The target is the UPF0178 protein Curi_c11330.

Target sequence: MKILIDADGCPVVKIAIEVAKEYRVEVLVVKNYSHEIEDTYATIITVDNSSDSADYYIVNKAGKGDIVVTQDYGLCGMALAKGAICINQNGLIISDKNIEELLSRRHINREIRRKEGKYTKFKKRSNDDNVKFRNKFRALVEELH

Starting binder sequence: LDEKIREARRLIIRVLARGVNRAAVDLFMQLFRAYINNRPGDDAFILRRIRAFARRADEILSQ

The predicted pose of the binder on its target:
Amino acid sequence: MKILIDADGCPVVKIAIEVAKEYRVEVLVVKNYSHEIEDTYATIITVDNSSDSADYYIVNKAGKGDIVVTQDYGLCGMALAKGAICINQNGLIISDKNIEELLSRRHINREIRRKEGKYTKFKKRSNDDNVKFRNKFRALVEELH
Amino acid sequence: LDEKIREARRLIIRVLARGVNRAAVDLFMQLFRAYINNRPGDDAFILRRIRAFARRADEILSQ
């Protein structure tokens, strides 16, 4: 088992690495050139700045029993085809049970309306969001490792 | 349109079973990004993207 992190725009990279280290699980952080990410435990993979380079790398590398950390449901749809399980920055586990709903136009439109209504005070990421992700991610890693 | 997106996902699954193809992944992600960024009423653009992906997928599956 290994963990693949789609690091561009990901607020939980450090948390995911910490959990991977606790369980001695290999973790690959996939980023473009415009991010500065350094870590002594994780393997840092730098890809071209094209929007598809990270996606291609992750889909190519993903396999059965792997975990992909991403907020991109299109990438999730392909990673699940490779036998991986996905989790987003809020700790939502993405599997064959829910991927079709997450790709639906109704769900996508709900996500767009929420982003356009970002004036709500709960839009910003909090420490509670980080704790929720950590607990969900730790449970997933423990189950699968 | 949701049905067409689900069909596209089933098709990418078949393509990926043959091996990871960069062009197929790129077209699928381009299709998905157009789908999420497109406002209601512009389904023709999304359908063109679906057809482009399907043509590429059919080429791969026929090899």

Every structure and binding outcome here comes from computed models of the complex, and none is measured.

## Round 1: Y35F

Binder Tyr35, in helix 2, lies against target Ser104, Arg105 and Ile108 and hydrogen-bonds to the backbone of Leu103 and Arg105. With Y35F, predicted affinity worsens sharply. The binder can no longer be placed reliably, which suggests that the starting pose depends on the tyrosine hydroxyl. The starting design remains the template, the best design so far.

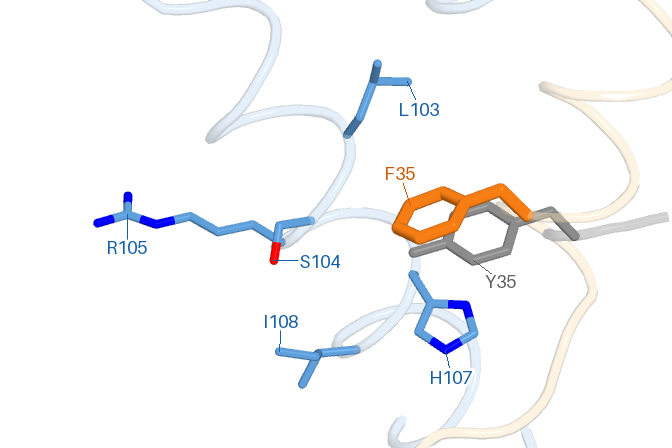
Y35F near target Leu103, Ser104, Arg105 and Ile108, with the old side chain gray, the new one orange and target residues blue. Here and below, any dashes link polar atoms that lie close in one sampled model; the text follows the consensus of the predictions, so the two can differ.

## Round 2: R39P

Arg39, in a binder loop, only grazes target Arg105. Against the template, R39P is predicted to bind far more weakly and is dropped. No trustworthy pose emerges. So slight a contact does not explain the loss; proline may restrict the loop in a way this particular template cannot accommodate.

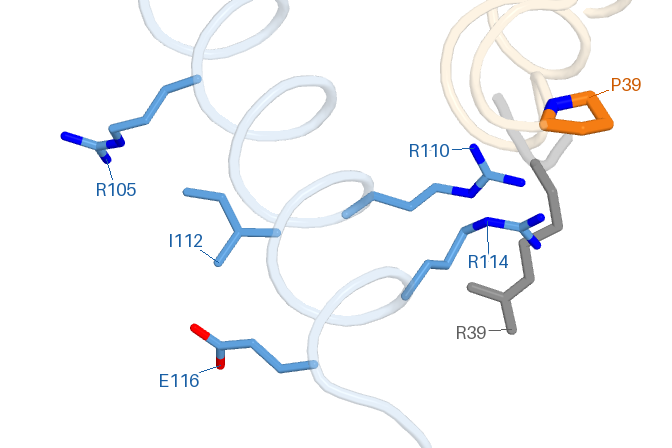
R39P with target Arg105, Arg110 and Arg114.

## Round 3: I13R

Ile13, in binder helix 1, rests on target Ala81. When I13R is introduced, predicted binding improves greatly, and the variant becomes the template.

The arginine keeps the Ala81 contact and forms a salt bridge with target Asp96. It probably suits a site where a long aliphatic stem can cover nonpolar surface while the charged tip reaches an acid. The binder also shifts, pairing its Arg6 with target Glu100.

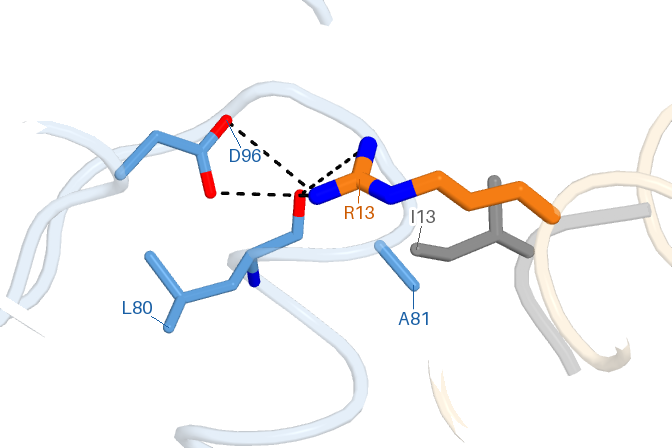
I13R with target Leu80, Ala81 and Asp96.

## Round 4: I36T

Ile36, at the end of binder helix 2, now touches target Tyr73. I36T far outperforms the template in predicted binding and is carried forward.

Threonine touches the same tyrosine, so the local contact does not explain the gain. The smaller, more polar side chain may let the binder settle differently: the pose moves, bringing binder Ile5 to target Leu103 and binder Leu16 to target Val59.

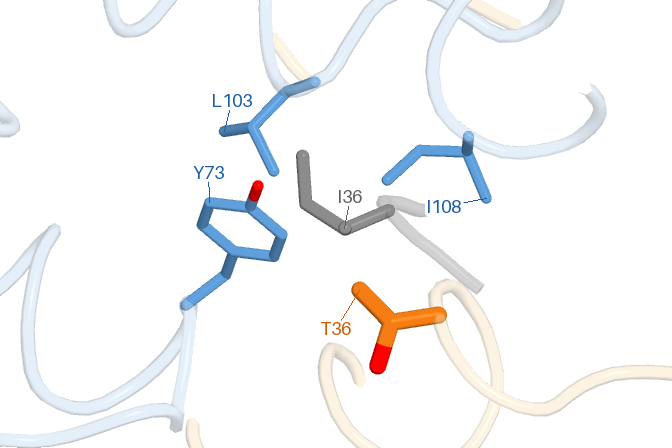
I36T with target Tyr73, Leu103 and Ile108.

## Round 5: D2E, D26R and F32I

Binder Asp2, in helix 1, hydrogen-bonds to the backbone of target Arg105. In helix 2, Asp26 sits against the like-charged target Asp52, and Phe32 covers target Tyr73, Gly74 and Leu103. With D2E, D26R and F32I, predicted affinity is roughly maintained, and the template stays.

In a shifted pose, binder Arg26 touches Asp52 without a salt bridge, Ile32 lacks the Leu103 contact, and Glu2 lies near target Glu100. Relieving one repulsion while adding another may leave little net effect.

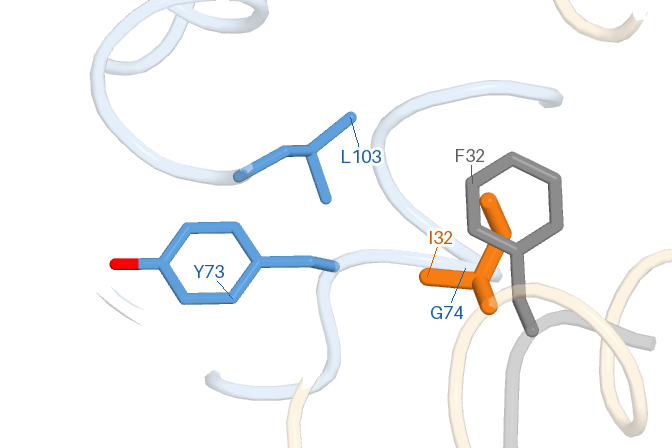
F32I with target Tyr73, Gly74 and Leu103.

## Round 6: D2E, D26R and I50Y

Binder Asp2 and Asp26 again start beside target Arg105 and Asp52, respectively, while Ile50, in binder helix 3, has no lasting target contact. Compared with the template, the set D2E, D26R and I50Y is predicted to bind more strongly, and all three are kept.

The pose adjusts, binder Glu2 hydrogen-bonds to target Ser104, and binder Arg26 forms a salt bridge with Asp52. Tyr50 likewise finds no steady partner. Binder Tyr35 trades its earlier hydrogen bonds for one from its own backbone to target His107. Turning repulsion into attraction at Asp52 is a plausible cause, but no mutation is isolated.

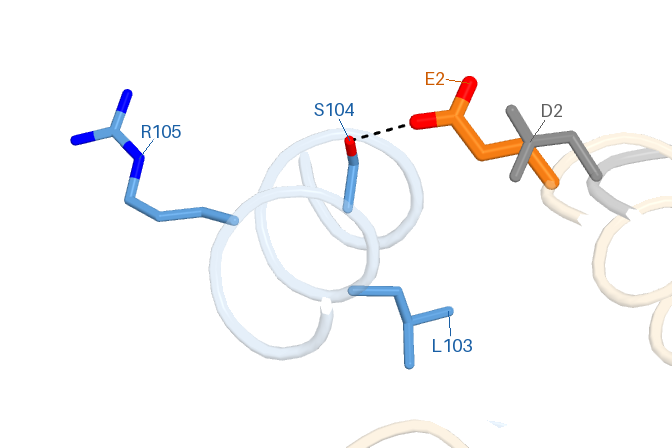
D2E with target Leu103, Ser104 and Arg105.

## Round 7: N38A

Asn38, in the binder loop after helix 2, hydrogen-bonds to target Arg113. When N38A is introduced, modelled binding holds steady, so the template is unchanged. Alanine touches target His107, and the loop loses some backbone bonds to target Arg110. These bonds may be dispensable, or offset by a new salt bridge from binder Arg9 to target Asp96.

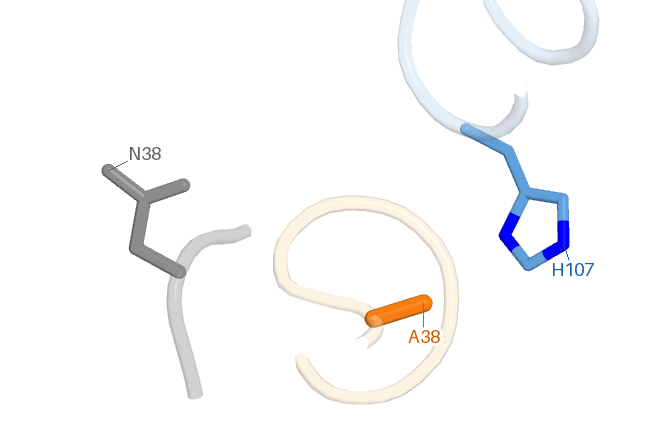
N38A beside target His107, with the old binder overlaid on the new pose.

## Round 8: A34G

The backbone of Ala34, in binder helix 2, hydrogen-bonds to target Arg110. A34G falls far short of the template in predicted binding and is discarded. Glycine holds no steady contact, and neighboring binder residues lose interactions with target Arg106, His107 and Arg110. Its flexibility probably loosens the helix end that positions them.

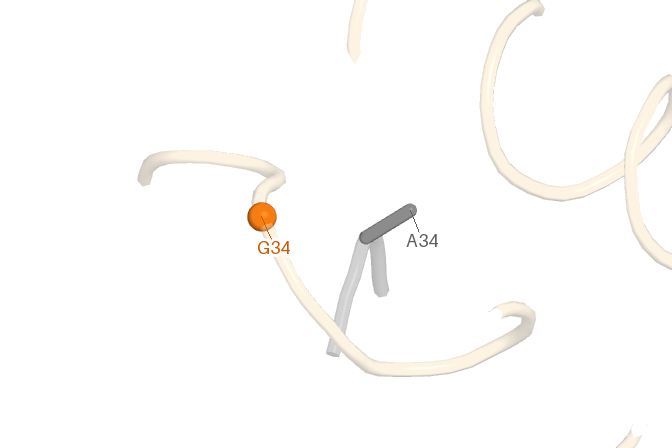
A34G, with no target residue near enough to be shown.

## Round 9: E2Q, M29L and R39P

Binder Glu2 bonds to target Ser104, and the backbone of binder Arg39 to target Arg110. Met29, in binder helix 2, nestles among target Asp55, Asp72, Gly74, Leu75 and Met78. With E2Q, M29L and R39P, expected affinity is about the same, and the set is not adopted.

Glutamine keeps the Ser104 bond, leucine fills much the same site as methionine, and proline meets target Tyr119. Unlike in round 2, proline is tolerated, perhaps because the loop now sits differently or the other mutations compensate.

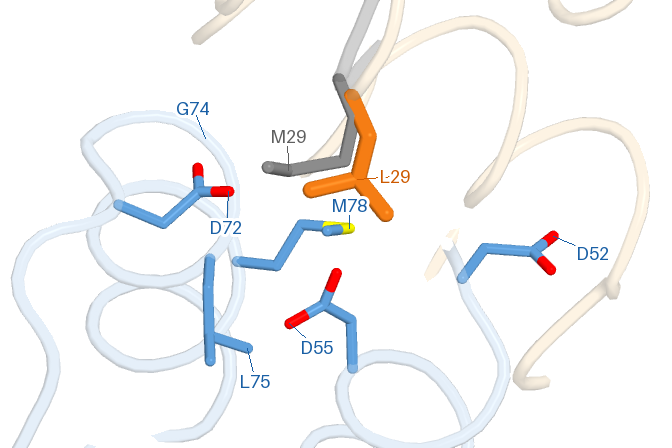
M29L among target Asp52, Asp55, Asp72, Gly74, Leu75 and Met78.

## Round 10: F32M

Binder Phe32 lies over target Gly74 and Leu103. Against the template, F32M is predicted to be about equivalent and is not kept. Methionine makes the same contacts, suggesting that nonpolar coverage matters more here than an aromatic ring.

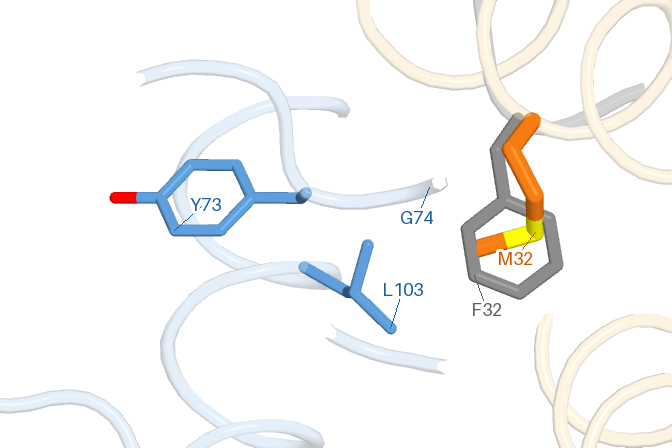
F32M with target Tyr73, Gly74 and Leu103.

## Round 11: R9K, R13F and L16I

In binder helix 1, Arg9 brushes target Asp96, Ile99, Glu100 and Leu103. Binder Arg13 spans target Ala81 and Asp96, and binder Leu16 contacts target Val59, Met78 and Lys82. When R9K, R13F and L16I are introduced, predicted binding declines steeply, and the template stands.

Lysine bonds to target Ser104 and the Glu100 backbone. Phenylalanine covers target Gly77, Leu80 and Ala81 but cannot pair with Asp96, and isoleucine touches only Ala81 and Lys82. Binder Arg6 also loses its bridge to Glu100. Lost charge pairs and poorer packing are likely causes, though the mutations cannot be separated.

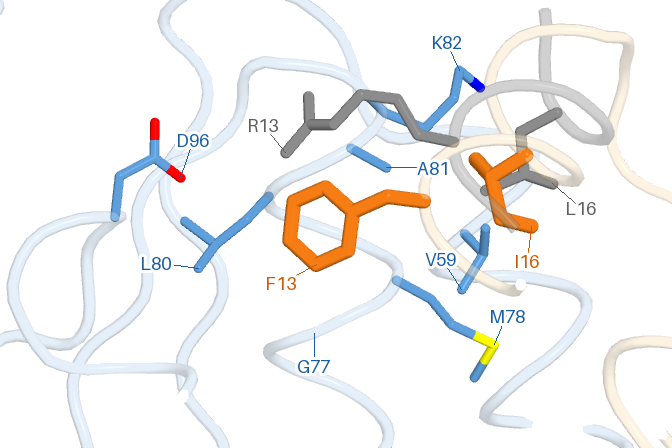
L16I and R13F with target Val59, Met78, Ala81, Lys82 and Asp96.

## Round 12: E2H

Binder Glu2 hydrogen-bonds to target Ser104. E2H roughly matches the template in predicted binding and is set aside. Histidine rests against target Glu100 and Ser104, while binder Arg9 gains salt bridges to target Asp96 and Glu100, which may make up for the missing hydrogen bond.

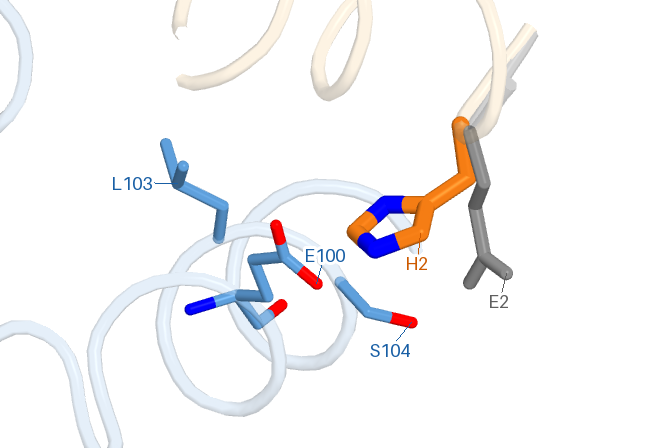
E2H with target Glu100, Leu103 and Ser104.

## Round 13: R22M

Arg22, early in binder helix 2, forms a salt bridge with target Asp52, hydrogen-bonds to Ser53 and leans on Tyr56. With R22M, predicted affinity worsens, so arginine stays. Methionine retains only the Tyr56 contact, implying that the charged, hydrogen-bonding tip matters at this acidic edge.

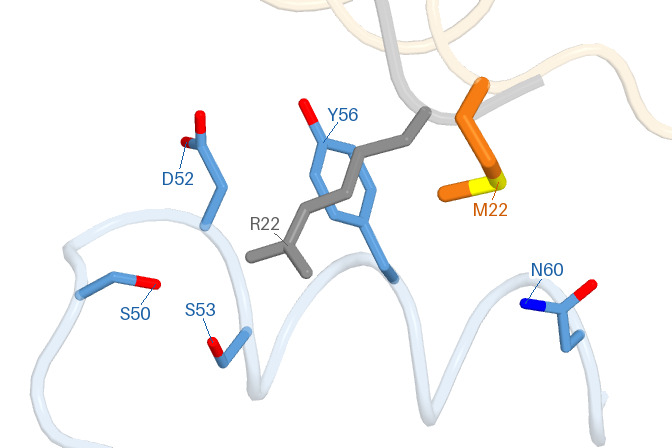
R22M with target Asp52, Ser53 and Tyr56.

## Round 14: N38Y

Binder Asn38 has its hydrogen bond to target Arg113. Relative to the template, N38Y is predicted to bind about equally well and is not retained. Tyrosine merely skims target Ile112, so its extra bulk seems to find little use.

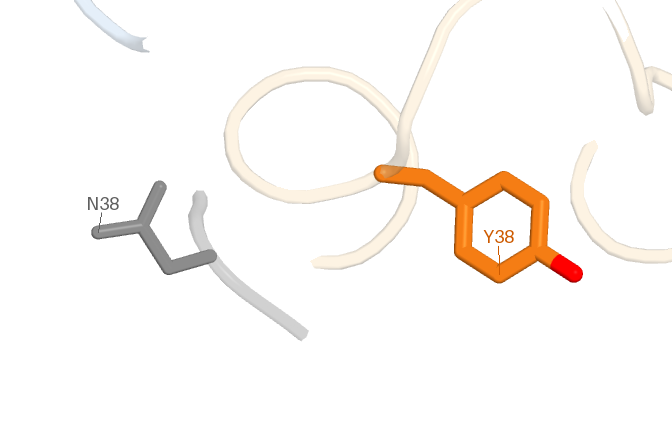
N38Y, with the old binder overlaid on the new pose and no target residue close enough to draw.

## Round 15: E2M

The partner of binder Glu2 is still target Ser104. When E2M is introduced, computed binding stays level, leaving the template in place. Methionine lies along target Glu100, Leu103 and Ser104, and binder Arg9 again pairs with target Asp96 and Glu100. The Ser104 hydrogen bond appears replaceable.

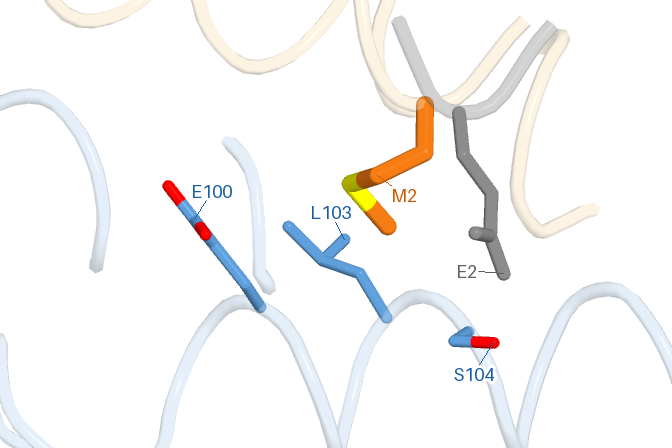
E2M with target Glu100, Leu103 and Ser104.

## Round 16: N38D

N38D places a charge where binder Asn38 bonds to target Arg113. It stands about even with the template in predicted binding and is not taken up. Aspartate forms a salt bridge with Arg113, but the cost of shedding water may cancel the added attraction.

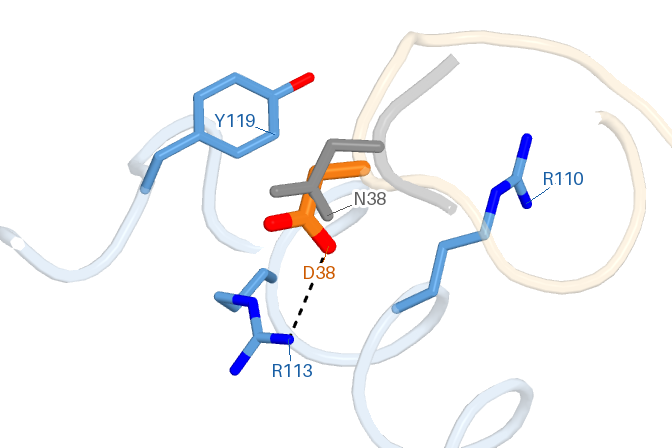
N38D with target Arg110, Arg113 and Tyr119.

## What the predictions favor

The best design is the round 6 template, carrying D2E, I13R, D26R, I36T and I50Y. It is predicted to bind far better than the start, with a confidently modelled interface.

Final binder sequence: LEEKIREARRLIRRVLARGVNRAAVRLFMQLFRAYTNNRPGDDAFILRRYRAFARRADEILSQ

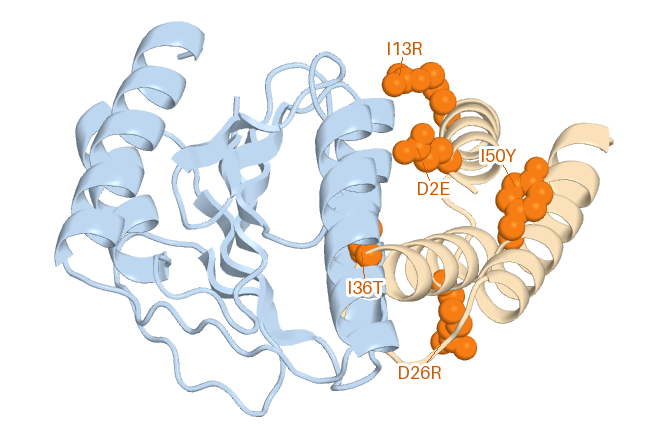
The final complex, with the target pale blue, the binder pale orange and side chains that differ from the start as orange spheres.

The predictions favor a nonpolar binder face, made of Ile12, Leu16, Val20, Val25, Phe28, Met29 and Phe32, over target Tyr56, Val59, Gly74, Leu75, Met78 and Leu103. Around it, they favor binder arginines facing target acids: Arg13 at Asp96, Arg22 and Arg26 at Asp52, Arg6 at Glu100, and Arg33 at Asp55 and Asp72. Of these, Arg13 and Arg22 have the support of single mutations.

At the end of binder helix 2, the models prefer helix-forming Ala34, small polar Thr36 and, at least in the starting pose, Tyr35. This stretch and the following loop offer backbone hydrogen bonds to target Arg106, His107, Arg110 and Arg114. Binder positions 2 and 38 accept varied side chains, and 32 accepts methionine.

The predictions argue against glycine at binder position 34, removing the charge at 22, and combining R9K, R13F and L16I. Phenylalanine at 35 is risky, as is proline at 39, whose predicted effect depends on the rest of the design.